A binder for the YwpF-like family protein from Bacillaceae has to solve a problem of mixed chemistry. The site is built mostly from beta strands, on which nonpolar side chains lie among acidic, basic and hydroxyl-bearing ones. Covering the greasy parts means coming close to charged groups, and a charge that loses its water needs a partner in return. Here a 64-residue minibinder is altered variant by variant, each being compared with the best design so far, called the baseline. All structures and effects described come from structure prediction, and none has been measured.

Target sequence: MKTFRLVALTILNDDELQVSKQGISLLDGLIINKEDGENRWLLDILIVPDYLHLFNELHKQSQTKSIPIQTVISKKDNDPATMSVKVKKITTMGDSVSVLMDGVLINRRTKRAEILLTDLLQRGLHGEQLLQEFKQQLNNNSR

Starting binder: DIEEFGPFMLDGKRISPAFAKPNSNGEPDYVYLFQSTKDGATRLKVPVEEAKRMKAEWEKEQAQ

This is the structural model for those sequences.
């Protein structure tokens, strides 16, 4: 297991077809790579109580689906990493709140490939046609 | 699972649970706890019953 400082956290909202990001001001952040070959991480963040309503709702949501987030690890200048998380526990600690979360690191290229492949299959492509269209669109949508 | 073992405060430092490991063949079950530091965390390998006791002691203090 390897531990890192979690320096920034942003909650993503992809379900409403709107670019909606909610940055979370961290008092402290710890992120732990389980090193289990499945890209699994544990997050423990310390926040002010003003975020309690938000994280209570995310905790409730976690019973049925995971939550996409962006994380910045170690240094504020590092590129964000996207994770899919579930809120596990919210604990009051004096004037602050600890939020414990389980997460899986998302490879954006793999996720884009999965979405594209699903779309092409739903459009009825298969065989060689599917392969050629997949390779072409994946290269054009490398972002 | 890991929620049983933290988080809590010990000596002014936040203790974060990572995961519990079941032992086989005569070793006690243990959990990895992480004590927060300015640079990251220090890993503690703690018997499950000791970890539960430490968390319970902190919760008792919080109850006033």
């Amino acid at each position: 297991m390897k531990t890192f400082r979690l320096v920034a956290l942003t909650i993503l909202n992809d379900d409403e077809l709107q670019v909606s990001k909610q940055g979370i001001s961290l008092l402290d952040g710890l992120i732990i790579n389980k090193e289990d070959g499945e890209n699994r991480w544990l997050l423990d963040i310390l926040i002010v109580p003003d975020y309690l309503h938000l994280f209570n709702e995310l905790h409730k949501q976690s019973q049925t689906k995971s939550i996409p987030i962006q994380t910045v690890i170690s240094k504020k200048d590092n590129d964000p990493a996207t994770m899919s998380v579930k809120v596990k526990k919210i604990t009051t600690m004096g004037d602050s709140v600890s939020v414990l979360m389980d997460g899986v690191l998302i490879n954006r290229r793999t996720k884009r490939a999965e979405i594209l492949l699903t779309d092409l299959l739903q459009r009825g492509l298969h065989g060689e046609q599917l392969l050629q269209e997949f390779k072409q669109q994946l290269n054009n949508n490398s972002r | 699972d890991i929620e049983e073992f933290g988080p809590f405060m010990l000596d002014g430092k936040r203790i974060s649970p990572a995961f519990a490991k079941p032992n086989s063949n005569g070793e006690p079950d243990y959990v990895y706890l992480f004590q927060s530091t300015k640079d990251g965390a220090t890993r503690l390998k703690v018997p499950v019953e000791e970890a539960k006791r430490m968390k319970a002691e902190w919760e008792k203090e919080q109850a006033q």

In the starting model, the binder's second strand places R14 and S16 by the target's acidic residues, D28 and D44. Binder P7, M9 and W58 gather around target M93, while binder F34 lies against target M1, T3 and I32. Near the binder's N-terminus, E3 pairs with target K88.

The S16->Y/F34->Y change seems to hurt predicted binding badly. In the baseline, S16 hydrogen-bonds to target D44 and rests against it, while F34 covers target M1, T3 and I32. The variant cannot be placed reliably on the target, so there are no new contacts to inspect. One substitution replaces a small hydroxyl side chain with a bulky ring, and the other brings a hydroxyl to a largely nonpolar contact. Either could be costly, and this variant cannot separate them.

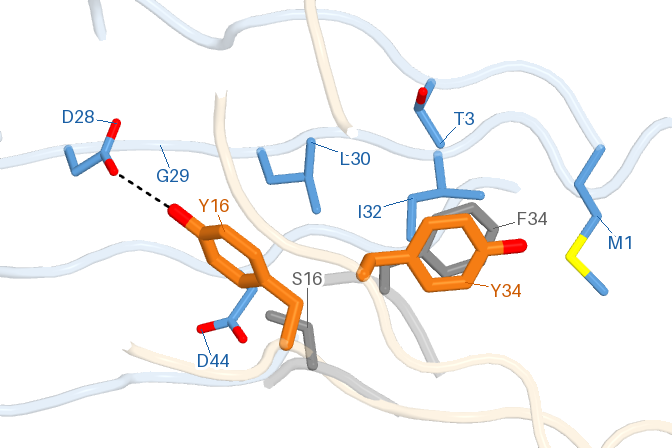
S16->Y/F34->Y near target M1, T3, I32 and D44, with old side chains in gray, new ones in orange and target residues in blue. These views use one predicted model apiece and draw its polar contacts as dashes; the description keeps to bonds found in a majority of the models.

Here F19->V, on the binder's second strand, is examined. Predicted binding to the target is enhanced by it. The phenylalanine only grazes target M1, whereas the valine packs against it. Valine's beta-branched shape suits a strand, and its compact side chain may let the methionine settle closer. A larger hydrophobic residue does not necessarily make a better contact. F19->V enters the baseline.

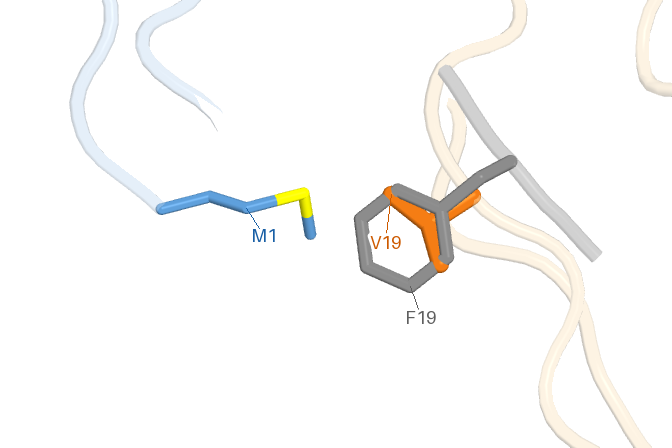
F19->V beside target M1.

The W58->K variant's affinity for the target is estimated to be far lower than that of the baseline. W58 extends from the binder's helix to lie on target T91 and M93, and with lysine there the model finds no dependable binding arrangement. The indole offers a broad, flat face to the methionine and the threonine methyl group. A thin, flexible chain ending in a charge probably cannot replace that cover.

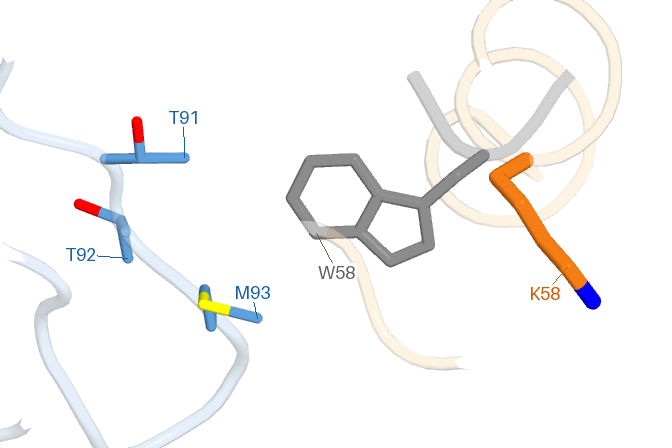
W58->K with target T91, T92 and M93.

S16->R is predicted to weaken binding to the target severely. Serine's hydrogen bond to target D44 is given up, and no credible complex emerges. On charge alone, arginine looks well matched to an aspartate, but a salt bridge also requires the right distance and approach. In this baseline the longer side chain may be unable to find them, especially with binder R14 already engaging the same acid.

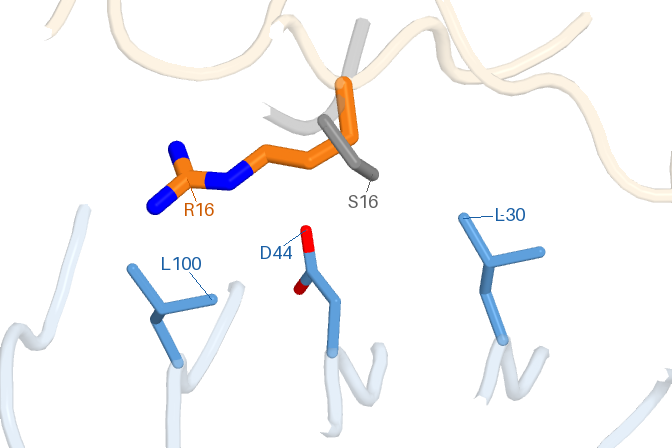
S16->R near target L30, D44 and L100.

Swapped into the baseline, the S16->Y change greatly impairs modelled binding. The position of the binder becomes uncertain, as it does when this substitution is paired with F34->Y. Tyrosine keeps a hydroxyl but holds it much farther from the backbone, so it is unlikely to reproduce serine's short link to target D44. S16->Y is thus enough to account for the earlier double variant's result, and the effect of F34->Y remains unknown.

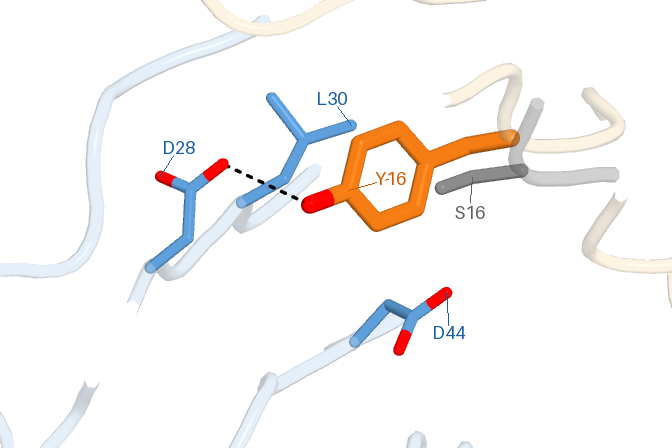
S16->Y near target D28, L30 and D44.

The R14->K change seems to do serious harm to predicted binding. In the baseline, R14 forms salt bridges with target D28 and D44, hydrogen-bonds to the D44 backbone, and lies along target L46 and M93. The lysine variant yields no trustworthy pose. Although the positive charge is retained, lysine is shorter and lacks the flat guanidinium group that donates hydrogen bonds in several directions. The position therefore appears to need more than charge.

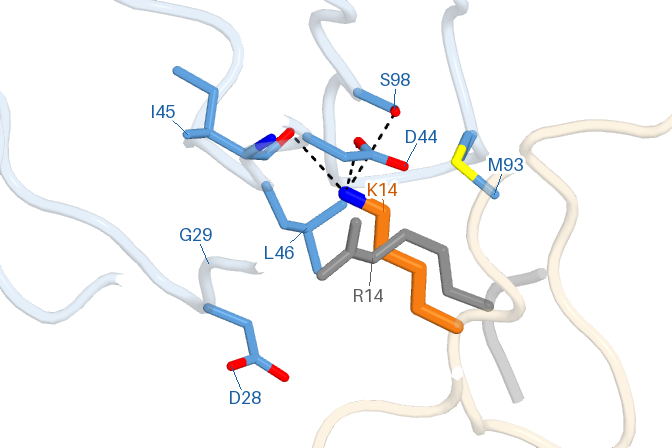
R14->K among target D28, D44, L46 and M93.

Here S16->F is examined. Computed binding to the target is sharply diminished by it. Phenylalanine cannot replace the serine's hydrogen bond to target D44, and again the model does not settle on a complex. Taken with the tyrosine result, this suggests that a rigid aromatic ring is a poor neighbor for this carboxylate, with or without a hydroxyl.

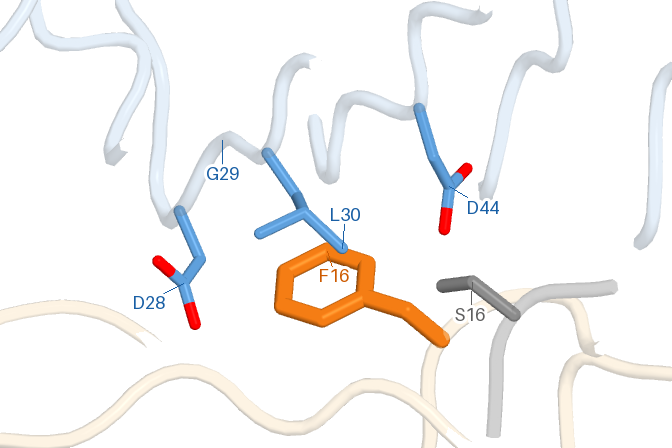
S16->F near target D28, L30 and D44.

The A18->V variant's affinity is estimated to fall far below the baseline's. This time a pose is available. In the current baseline A18 packs on target I32, whereas valine touches target M1 and L42 instead, and binder F34 picks up target L30. Elsewhere, binder R14 loses its hydrogen bond to the target D44 backbone, W58 leaves target T91, and E3 stops packing on target K89. The added bulk seems to shift the binder, buying local contact at the expense of interactions across the site.

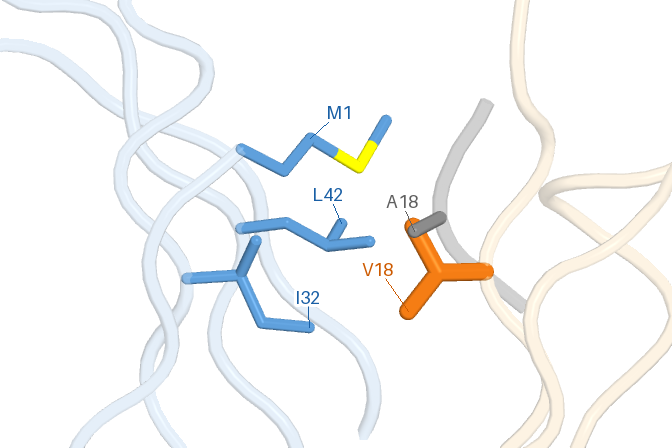
A18->V with target M1, I32 and L42.

R14->M/K55->D is predicted to weaken binding drastically. K55, on the binder's helix, sits near target K89, so an aspartate could in principle turn repulsion into attraction. Methionine at 14 might still cover target L46 and M93, but it cannot make arginine's bonds to target D28 and D44. No reliable pose is obtained. Given the lysine result, losing R14 is a plausible cause, though the substitutions cannot be judged separately here.

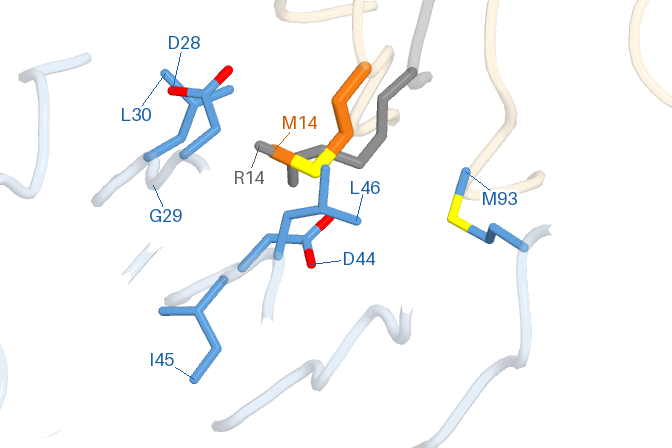
R14->M among target D28, D44, L46 and M93.

Introduced into the baseline, the E3->M change boosts predicted binding. The glutamate, in the binder's N-terminal loop, has a salt bridge with target K88, packs on target K89 and makes a backbone hydrogen bond to it. The methionine has no lasting contact with the target at all. Its neighbors take over: binder E4 packs and forms a salt bridge with target K89, and binder I2 packs on target K34. Meanwhile R14 loses its bond to the target D44 backbone, and S16 stops packing on D44 while still hydrogen-bonding to it. The gain probably comes from the loop finding a better arrangement. E3->M joins F19->V in the baseline.

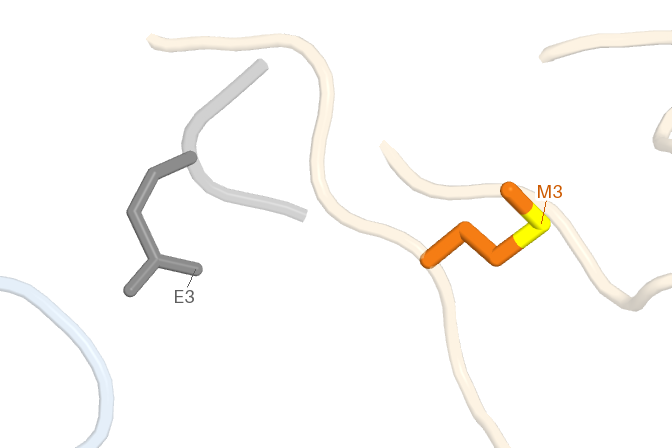
E3->M, with the old binder laid onto the new pose and no target residue near enough to be drawn.

The S16->R change, applied to this updated baseline, seems to hurt predicted binding heavily. Serine here hydrogen-bonds to target D44 and S98, and replacing it leaves no convincing pose. The rearrangement that comes with E3->M is evidently not enough to accommodate arginine.

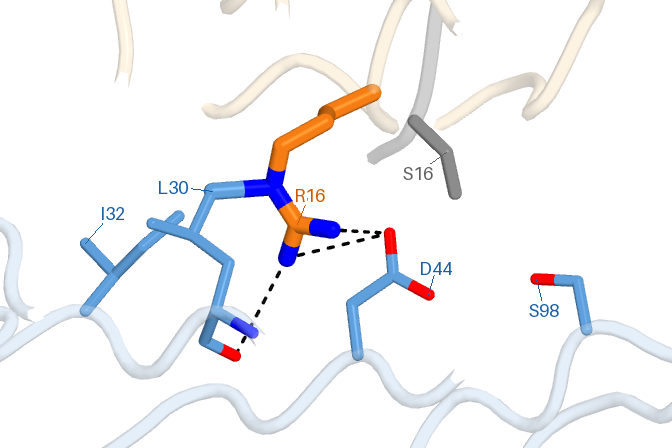
S16->R near target L30, I32, D44 and S98.

Here I2->L/S16->R is examined. Modelled binding to the target is enhanced by the pair. L2 keeps the packing on target K34 and adds a backbone hydrogen bond to target K88. R16 trades serine's hydrogen bonds for salt bridges with target D28 and D44, a hydrogen bond to the D44 backbone, and packing on both acids and target L46. Binder R14 gives up its own salt bridges to those acids and hydrogen-bonds to target S96, still lying on target L46 and M93. Binder P17 gains contact with target L42, while binder K21 leaves target M1.

In effect, one arginine takes over the acidic patch from the other. Because S16->R alone fares so poorly on the same baseline, its benefit, if any, depends on I2->L. Leucine may let the N-terminal loop sit in a way that permits the exchange, though the contacts do not show how. I2->L is not tested alone, so the gain belongs to the pair, and both are carried forward.

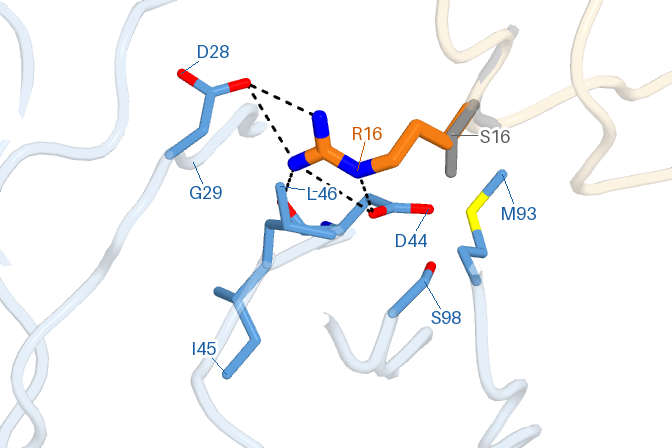
S16->R among target D28, D44, L46, M93 and S98.

The P7->Y/S36->L variant's affinity is estimated to be much lower than the baseline's. P7, in the loop before the binder's first strand, packs on target T91 and M93. S36, on the third strand, hydrogen-bonds to target R5 and D28 and touches target L30. The variant has no well-defined pose. Leucine cannot make those hydrogen bonds, and tyrosine is far larger and less constrained than proline, so either could be responsible.

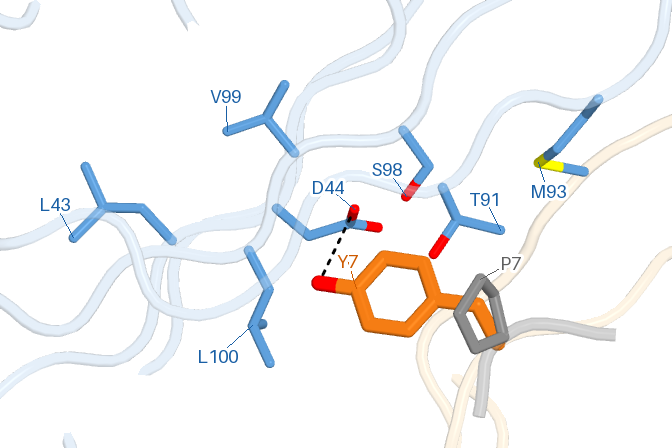
P7->Y near target T91, M93, S98 and L100.

P7->L is expected to weaken binding to the target greatly. Leucine is nonpolar and might seem able to inherit the contact with target T91 and M93, yet the model cannot dock this variant with confidence. Proline both restricts the backbone and presents a compact ring, and the loop probably relies on one or both properties.

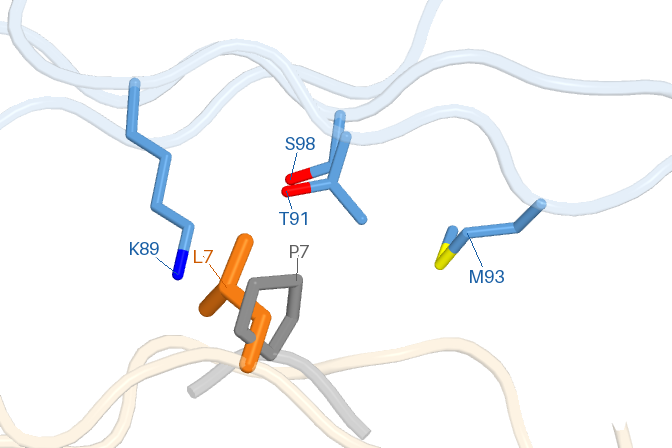
P7->L near target K89, T91, M93 and S98.

Swapped into the baseline, the F8->L change severely impairs predicted binding. F8, on the binder's first strand, only brushes target M93, and leucine makes no persistent target contact. The larger changes are nearby: binder M9 comes off target M93, the backbone hydrogen bond from binder G6 to target K89 disappears, and so does the E4 salt bridge with that lysine. Binder P17 gains packing on target L100, apparently without compensating. F8 may support the shape of this segment, which would explain why a residue with so little direct contact matters.

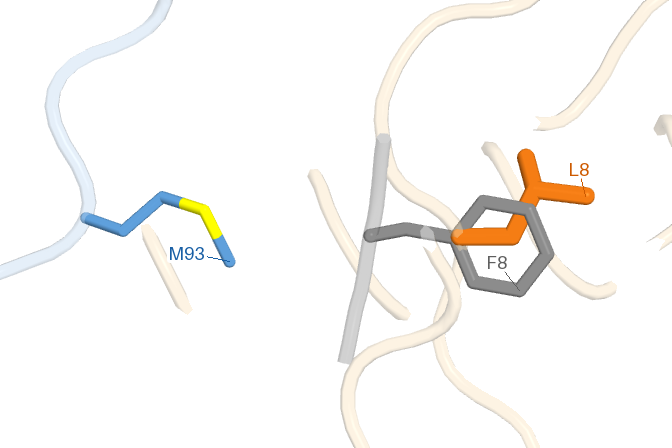
F8->L beside target M93.

The P7->D/R14->V change seems to hurt computed binding greatly. D7 still touches target M93 and hydrogen-bonds to target S98, but it loses target T91 and brings a negative charge close to target D44. V14 retains target M93 while losing arginine's contacts with target L46 and S96. The N-terminal loop also loosens, with L2 leaving target K34 and K88, and E4 losing its salt bridge to target K89. Repulsion and reduced reach may both contribute.

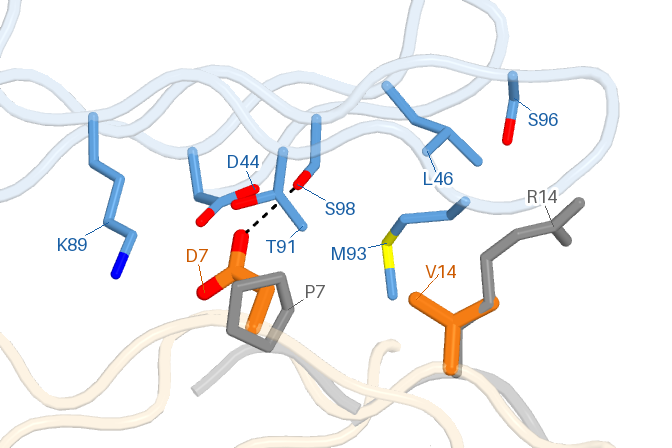
P7->D/R14->V among target D44, L46, T91, M93, S96 and S98.

Here P7->L/F8->L is examined. Predicted binding is strongly diminished by it. The proline's packing on target T91 and M93 and the phenylalanine's light contact with M93 give way to a complex too uncertain to interpret. Each substitution is damaging alone, and neither rescues the other.

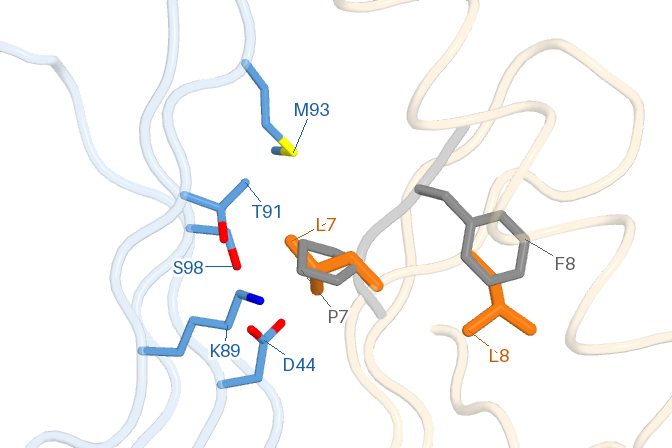
P7->L/F8->L near target K89, T91, M93 and S98.

The K38->E variant's affinity is estimated to be close to that of the baseline. K38, in a binder loop, makes only marginal contact with target R5. Glutamate could in principle pair with that arginine, but forms no stable contact, and the charge may simply remain in water. Binder L2 loses its contacts with target K34 and K88, and G6 its bond to target K89, distant changes with no clear cause and no evident net cost. The baseline keeps K38.

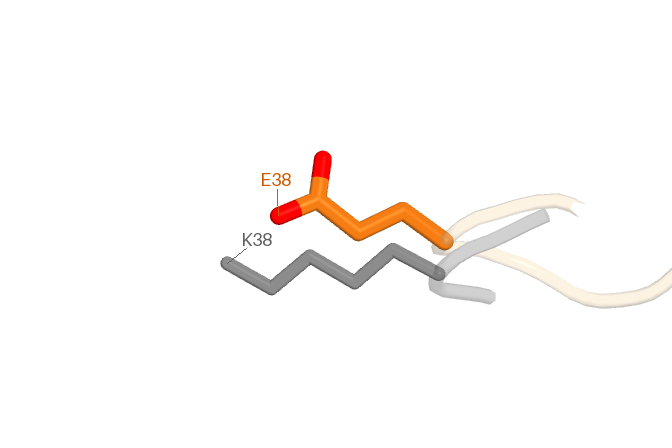
K38->E, with no target residue close enough to be drawn.

The best design overall carries I2->L/E3->M/S16->R/F19->V. It is predicted to bind far better than the starting binder, and its interface is modelled with confidence.

Final binder: DLMEFGPFMLDGKRIRPAVAKPNSNGEPDYVYLFQSTKDGATRLKVPVEEAKRMKAEWEKEQAQ

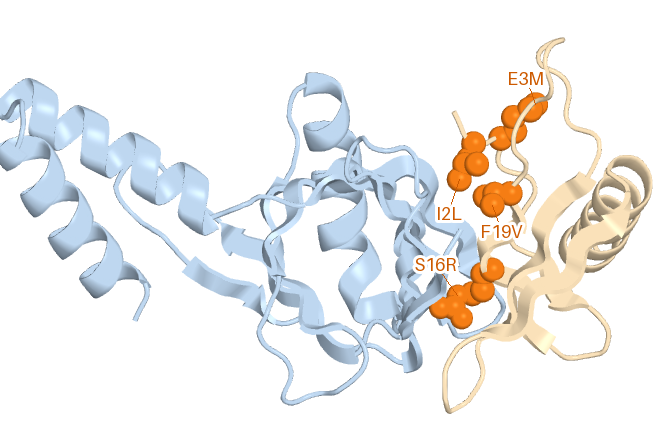
The whole final complex, with the target in pale blue, the binder in pale orange and side chains that differ from the start as orange spheres.

The predictions favor a binder that meets target D28 and D44 with a well-placed arginine. R14 does this at first, and R16 does it in the final design, where R14 still covers target L46 and M93 and bonds to target S96. Arginine at 16 is favored only in the company of L2. Aromatic residues at 16 and lysine at 14 are disfavored where tested, and an acid at 7 risks repelling target D44.

Around target T91 and M93, the models favor nonpolar cover of a particular shape: proline at 7 and tryptophan at 58, with M9 alongside and F8 apparently in support. Leucine at 7 or 8 and lysine at 58 are to be avoided. Near target M1, I32 and L42, they favor compact residues, alanine at 18 and valine at 19. Binder F34 packs on target M1, T3 and I32, and binder S36 hydrogen-bonds to target R5 and D28, though neither is tested alone. Finally, the predictions favor an N-terminal loop with methionine in place of glutamate at 3, which leaves E4 to pair with target K89 and the backbone of L2 and G6 to bond with target K88 and K89.